The target is a helix-turn-helix domain-containing protein from Staphylococcus.

Target sequence: MNIKPKTEIIKLLMFKKGHSLRSFSIANNLSAPYLSDVLNLKVIPSGRYAKKIANGLNVEISEIFEIEQKEEVK

Starting nanobody, numbered sequentially along the chain: QVQLQESGGGLVQAGGSLRLSCAASRSLDILSAMNWYRQPPGMQRELVATISRDGRIDYADSVKGRFTISRDRARNTVYLQMNSLKPEDTGVYYCNALEFISPYYGYRQYWGQGTQVTVSS

Here is the predicted structure of the unmutated complex.
Amino acid sequence: MNIKPKTEIIKLLMFKKGHSLRSFSIANNLSAPYLSDVLNLKVIPSGRYAKKIANGLNVEISEIFEIEQKEEVK
Amino acid sequence: QVQLQESGGGLVQAGGSLRLSCAASRSLDILSAMNWYRQPPGMQRELVATISRDGRIDYADSVKGRFTISRDRARNTVYLQMNSLKPEDTGVYYCNALEFISPYYGYRQYWGQGTQVTVSS
Repeated sequence: MNIKPKTEIIKLLMFKKGHSLRSFSIANNLSAPYLSDVLNLKVIPSGRYAKKIANGLNVEISEIFEIEQKEEVK
Repeated sequence: QVQLQESGGGLVQAGGSLRLSCAASRSLDILSAMNWYRQPPGMQRELVATISRDGRIDYADSVKGRFTISRDRARNTVYLQMNSLKPEDTGVYYCNALEFISPYYGYRQYWGQGTQVTVSS
């Protein structure tokens, strides 16, 4: 499954919560470098990791990620 | 690290054909998938075609029947044969590769620099 972050929405939601990338990562037990790589399209996160990001922003995964292809990547 | 280099782009009239190549600096066997993306002018990058390590292939609906992805493992190269080209196919075409990290951390992505395809009417 190839998913793509809605990077601008994610940044806006972090800003609304008063967070930098670093402070958001610390608050949610995430890796700031890894999250940066996700946002810059260097890494495709697992569903579990994407869920942690979505939970930290209090949104559903579909609000901050879009699916670009059918489930054929394995 | 995997480096990807695209080639084969250019200017072509509608109805024409182009073959894109993407050479990888490492064996294709370490990669979970090789993908072609395109970015039309003023639009977001979109997935065009995928070939997984086990050979499963998928295409965007807009290119099915016209585009064919293939690979040459001996040369660490993936191809995109583009036939019956339309002006709507104009854009920068990017090669992309996925390398599995772990079930928790997902996949690392590698991107080429892109090659321009321009389809004139």

Every structure and every verdict on binding here comes from prediction, not measurement.

## A33K/I57V/D58E

With the starting nanobody as the template, what happens when A33K in CDR1 joins I57V/D58E in CDR2?

Result: The mutant ranks about the same. Binder position 33 has no steady contact as either alanine or lysine. I57 only grazes target E72, and D58 target K70 and E72; losing these faint contacts appears to cost little.

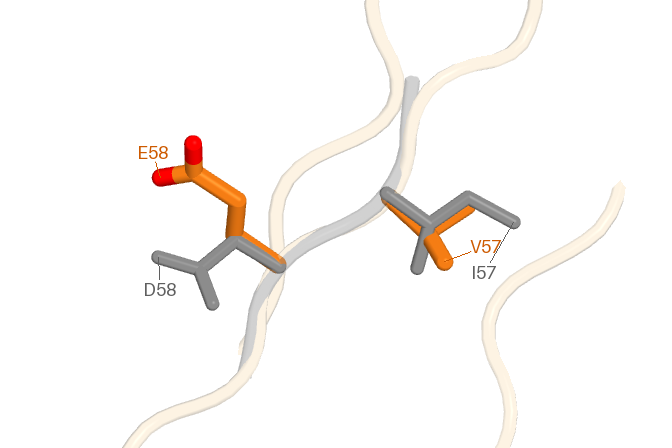
I57V/D58E, with the old binder overlaid on the new pose; close-ups show old side chains in gray, new ones in orange and target residues in blue, though none is near enough here. Throughout, dashed lines are the polar contacts of just the one model drawn; the description keeps to bonds found in a majority of the models.

## I57L

Does moving a side-chain branch in CDR2, with I57L, make a difference?

Result: The replacement is predicted to be neutral. Leucine gives up isoleucine's light touch on target E72 and finds no lasting partner, again suggesting that binder position 57 is peripheral.

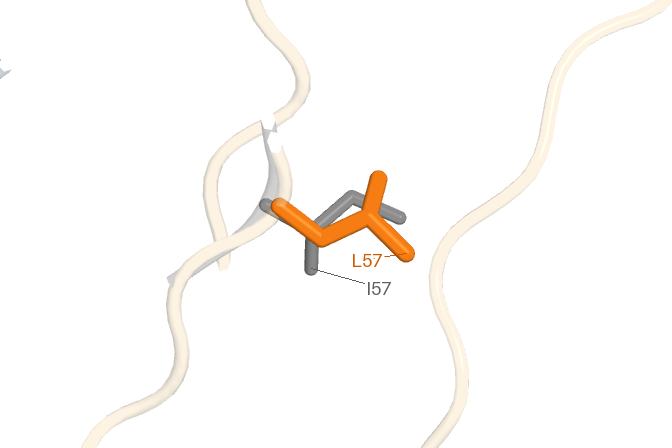
I57L, with no target residue near enough to draw.

## L98H/Y104Q/G106V

How does CDR3 respond to L98H/Y104Q/G106V?

Result: This is a far poorer predicted binder. In the template, L98 rests against target I44, and G106 lies beside target Y34, I44, P45 and S46. Binder Y104 packs against target R48 and Y49, hydrogen-bonds to K52 and uses its backbone to bond to S46. The mutant cannot be placed reliably on the target, and the loss cannot be assigned to any one replacement.

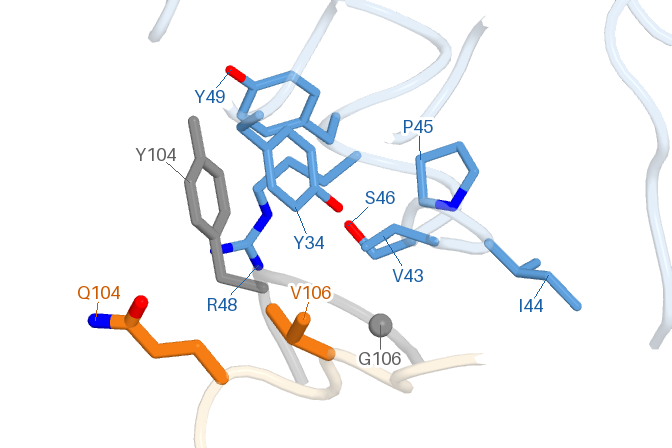
Y104Q/G106V overlaid on the template's pose, with target Y34, V43 to S46, R48 and Y49.

## S52A

What comes of removing a CDR2 hydroxyl with S52A?

Result: Predicted binding is essentially unchanged. Neither serine nor alanine makes steady contact with the target, so the hydroxyl looks dispensable.

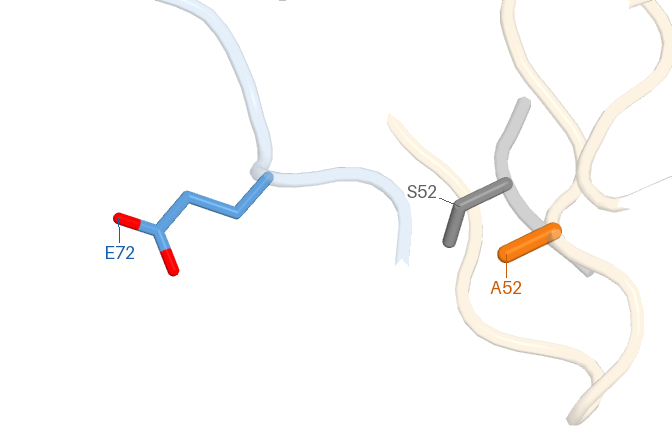
S52A, with target E72.

## L98D

What does an acidic side chain do in CDR3, as L98D?

Result: The predicted effect is strongly negative. Leucine's contact with target I44 gives way to a complex with no dependable arrangement. A likely reason is that aspartate offers little nonpolar surface and holds its charge close to the hydrophobic isoleucine, where shedding water is costly.

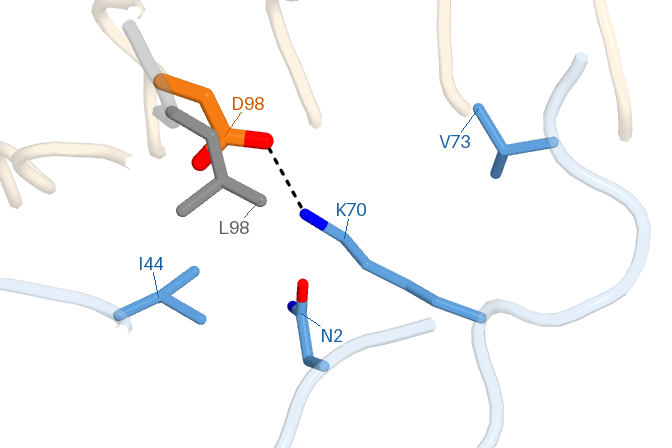
L98D, with target N2, I44, K70 and V73.

## S52N/Y104R/Q109Y

How does S52N in CDR2 fare alongside Y104R/Q109Y in CDR3?

Result: The mutant ranks far worse, and its position on the target is uncertain. It replaces the Y104 ring that lies against target R48 and Y49, along with the well-connected Q109. That glutamine packs against target L41, K42 and I44, hydrogen-bonds to the L41 backbone and pairs its own backbone with that of K42. Either change could be responsible, as could S52N, although binder S52 has no steady contact.

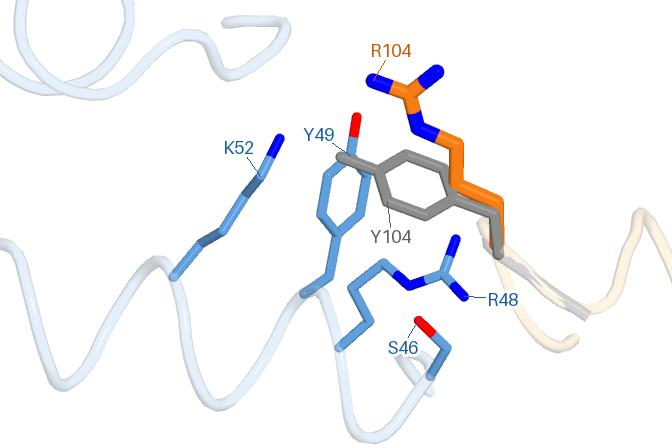
Y104R, with target S46, R48, Y49 and K52.

## L98R

And if binder position 98 takes a positive charge, with L98R?

Result: The mutant is predicted to bind about as well as the template. Arginine packs against target I44 just as leucine does. Its long aliphatic stem probably stands in for leucine while letting the charge reach water, which short aspartate cannot do. The template keeps L98.

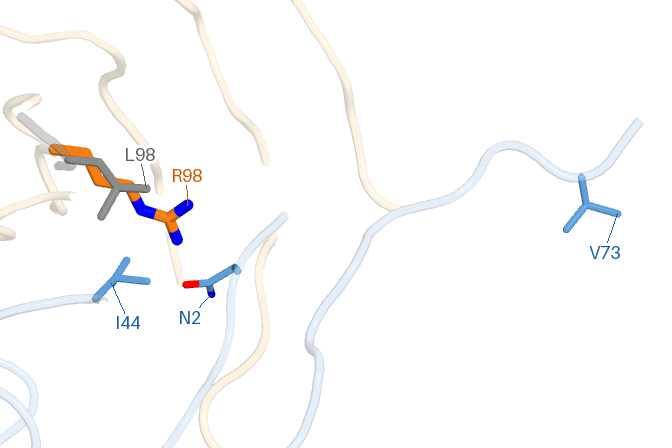
L98R, with target N2, I44 and V73.

## Q109F

What happens when Q109F trades a CDR3 amide for an aromatic ring?

Result: The replacement is predicted to be highly deleterious, and no convincing binding mode emerges. Phenylalanine cannot reproduce glutamine's side-chain hydrogen bond to the backbone of target L41, and its ring may fit poorly beside target K42 and I44. The earlier mutant containing Q109Y is consistent with that reading.

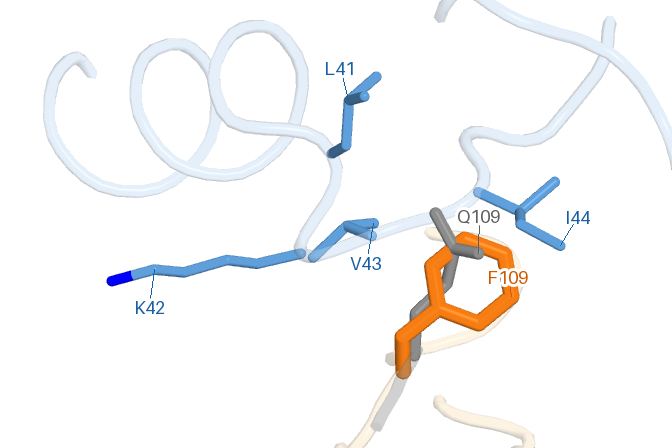
Q109F, with target L41, K42, V43 and I44.

## G106L

What is the effect of giving the CDR3 glycine a side chain, with G106L?

Result: The mutant is predicted to bind much worse and has no reliable placement. Glycine only brushes target Y34, I44, P45 and S46, but its binder neighbours Y105 and Y107 make backbone hydrogen bonds to target Y34 and I44, respectively. A side chain here may push the chains apart or disfavor the loop shape those bonds need.

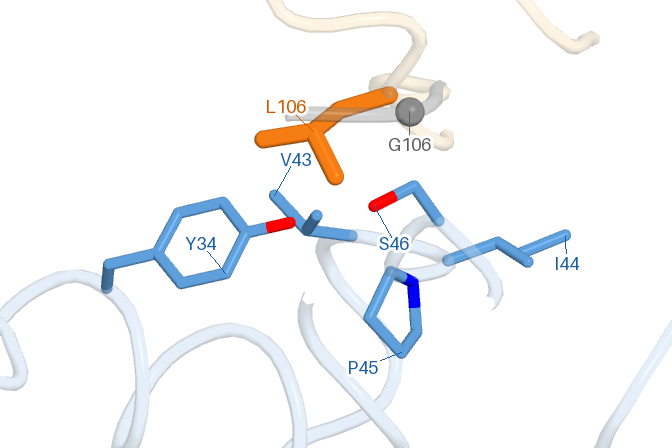
G106L overlaid on the template's pose, with target Y34, V43, I44, P45 and S46.

## N35D

Does turning a CDR1 amide into an acid, with N35D, matter?

Result: The mutant ranks far below the template, with its docking unresolved. Binder N35 has no steady target contact, so the contacts do not explain this loss.

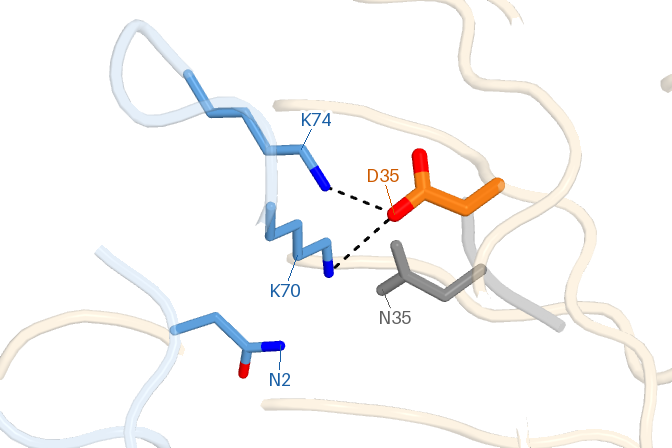
N35D, with target N2, K70 and K74.

## G106M

How does a flexible, unbranched side chain do in CDR3, as G106M?

Result: The predicted effect is again strongly negative, and the complex is poorly defined. Methionine fares like leucine, and like the combination containing valine. This suggests that the close approach to target I44, P45 and S46 depends on glycine's small size or backbone freedom.

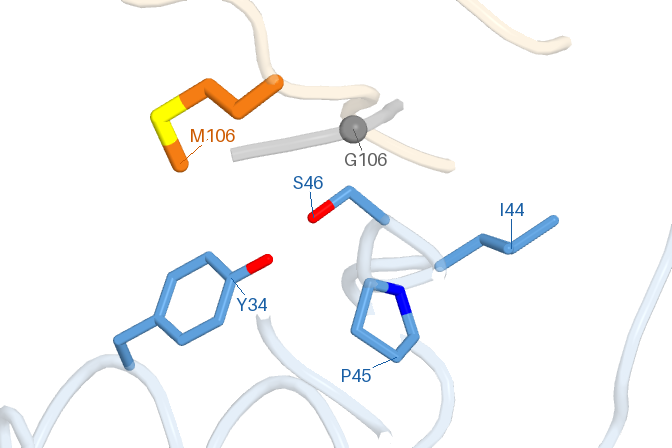
G106M overlaid on the template's pose, with target Y34, I44, P45 and S46.

## P103D

What follows when P103D swaps the CDR3 proline for an acid?

Result: The replacement is predicted to be neutral. Aspartate, like proline, just skims target S46, and its charge finds no partner. The starting nanobody remains the template.

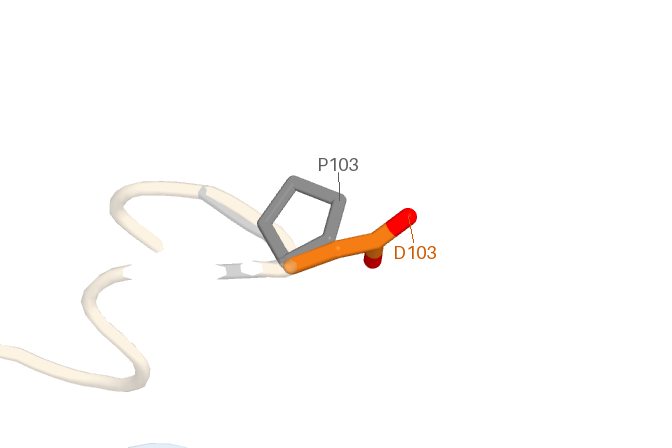
P103D, with no target residue close enough to show.

## S52I

What does a branched hydrophobic residue do in CDR2, as S52I?

Result: This is a much poorer predicted binder, with no trustworthy fit to the target. Binder S52 has no steady contact to lose. Since alanine is tolerated, added bulk is a plausible cause, which would also fit the mutant containing S52N.

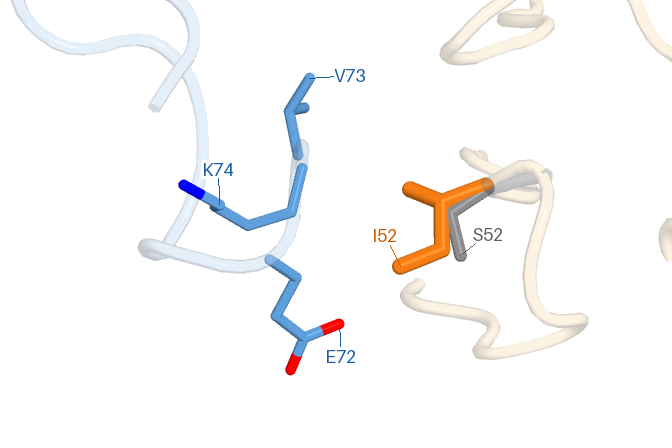
S52I overlaid on the template's pose, with target E72, V73 and K74.

## T50H/F100Y/Y104S

How does T50H in CDR2 combine with F100Y/Y104S in CDR3?

Result: The mutant is a far better predicted binder and becomes the template. Binder positions 50 and 100 have no steady contact before or after. S104 keeps the backbone hydrogen bond to target S46 but gives up tyrosine's contacts with target R48, Y49 and K52.

The gains appear nearby. Binder Y105 now packs against target V43 and pairs backbones with target S46, while binder Y107 settles against target I44. A smaller residue at 104 may let CDR3 lie closer along the target strand, but none of the three replacements is tested alone, so the credit belongs to the set.

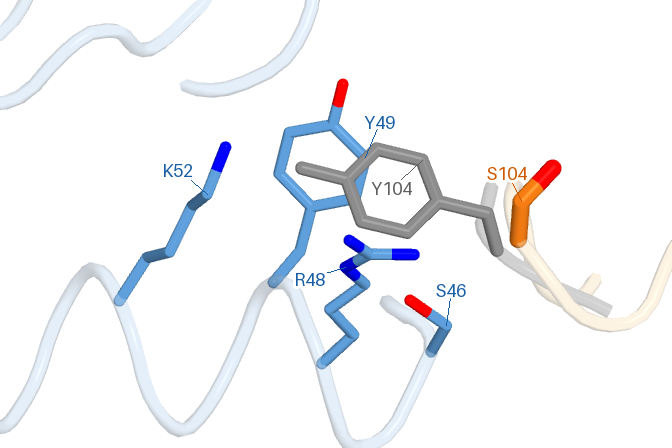
Y104S, with target S46, R48, Y49 and K52.

## R56K/L98V/Y105V

On this new template, what do R56K in CDR2 and L98V/Y105V in CDR3 bring?

Result: The mutant ranks much worse. Binder position 56 still has no steady contact, and V98 still meets target I44. V105 retains the backbone hydrogen bonds to target Y34 and S46 but loses the ring's packing against target Y34 and V43. That lost surface is the likeliest cause, though the other replacements may contribute.

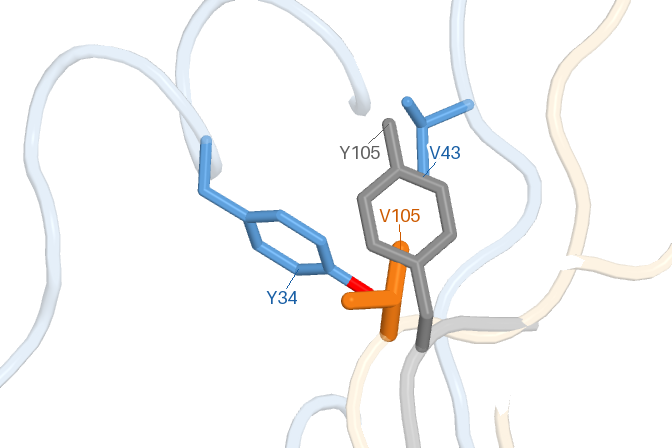
Y105V, with target Y34 and V43.

## S32V/D58E/Y107D

What about S32V/D58E/Y107D, one replacement in each CDR?

Result: The combination is predicted to be strongly deleterious and leaves the binding mode uncertain. In the template, S32 has no steady contact and D58 only grazes target K70, whereas Y107 both packs against target I44 and pairs with its backbone. Putting aspartate beside that isoleucine echoes L98D, making Y107D the main suspect without isolating it.

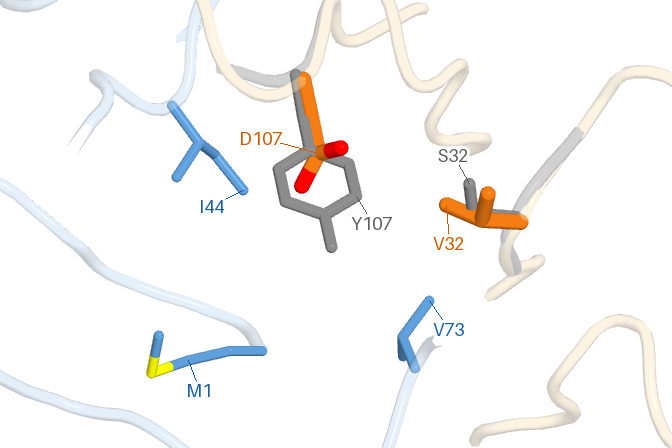
S32V/Y107D overlaid on the template's pose, with target M1, I44 and V73.

## L31F/S104Y/Y107I

What happens with L31F in CDR1 plus S104Y/Y107I in CDR3?

Result: The mutant is predicted to bind far worse and cannot be positioned with confidence. Template L31 has no steady contact, while S104 and Y107 make backbone bonds to target S46 and I44, respectively. Restoring tyrosine at 104 might undo the loop's closer fit, and isoleucine might substitute poorly for the ring at 107, but the three effects cannot be separated.

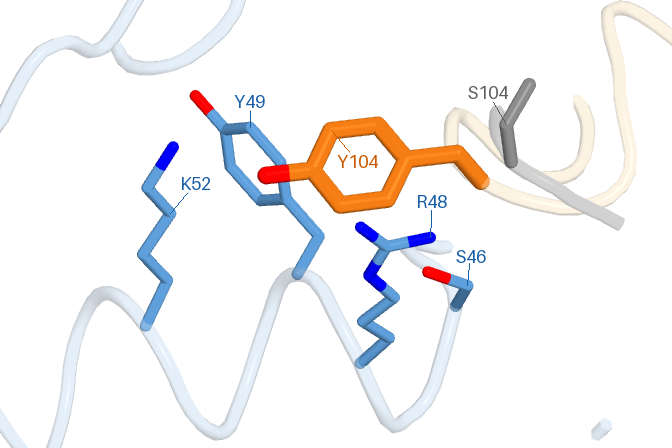
S104Y, with target S46, R48, Y49 and K52.

## P103D revisited

How does P103D behave in the template carrying T50H/F100Y/Y104S?

Result: The replacement is predicted to be beneficial and is kept. Where proline only skims target S46, aspartate forms a salt bridge with target K74. Binder S32 also gains a hydrogen bond to the backbone of target V73, and both S32 and binder R53 pack against that valine. The charge pair may help draw the target's C-terminal tail onto the nanobody. Because P103D is neutral in the starting design, its benefit appears to depend on the replacements already in place.

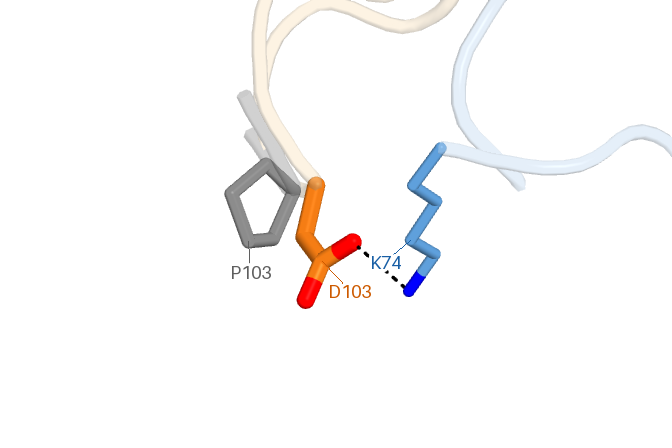
P103D, with target K74.

## What this target wants

The best design carries T50H/F100Y/P103D/Y104S: QVQLQESGGGLVQAGGSLRLSCAASRSLDILSAMNWYRQPPGMQRELVAHISRDGRIDYADSVKGRFTISRDRARNTVYLQMNSLKPEDTGVYYCNALEYISDSYGYRQYWGQGTQVTVSS

It ranks far better than the starting nanobody, and its interface is predicted with moderate confidence.

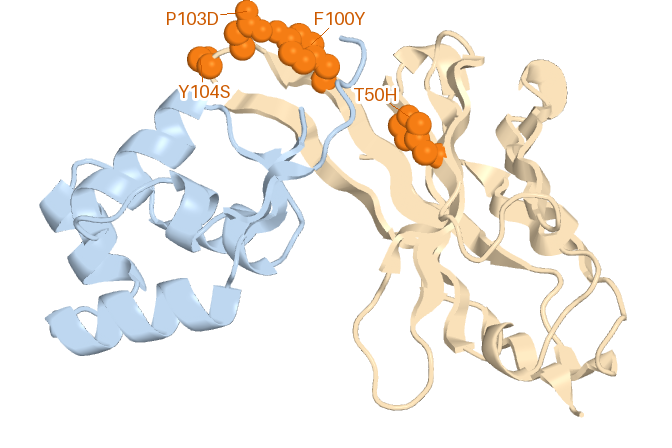
The whole final complex, with the target in pale blue, the binder in pale orange and side chains that differ from the start as orange spheres.

The predictions favor a CDR3 that runs along target L41 to S46, held by backbone hydrogen bonds from S104, Y105, Y107 and Q109. They favor glycine at binder position 106 and glutamine at 109, which joins framework W111 in bonding to the backbone of target L41. Binder position 98 appears to need enough aliphatic length to cover target I44, as leucine or arginine provides. Serine at 104 and tyrosines at 105 and 107 also look preferable, although that evidence comes only from combined replacements.

The target's tail, E72 to K74, offers a further modelled site. With H50, Y100 and S104 in the binder, the predictions favor aspartate at 103 opposite target K74. Binder S32, R53, D54, L98, Y100 and Y107 also contact the tail in the final complex.

The predictions disfavor bulky side chains at binder positions 52 and 106, aspartate at 35 or 98 and probably 107, and an aromatic ring at 109. Positions 35, 52 and 106 make little or no contact with the target, so a lack of contacts is no guarantee that a residue is free to change.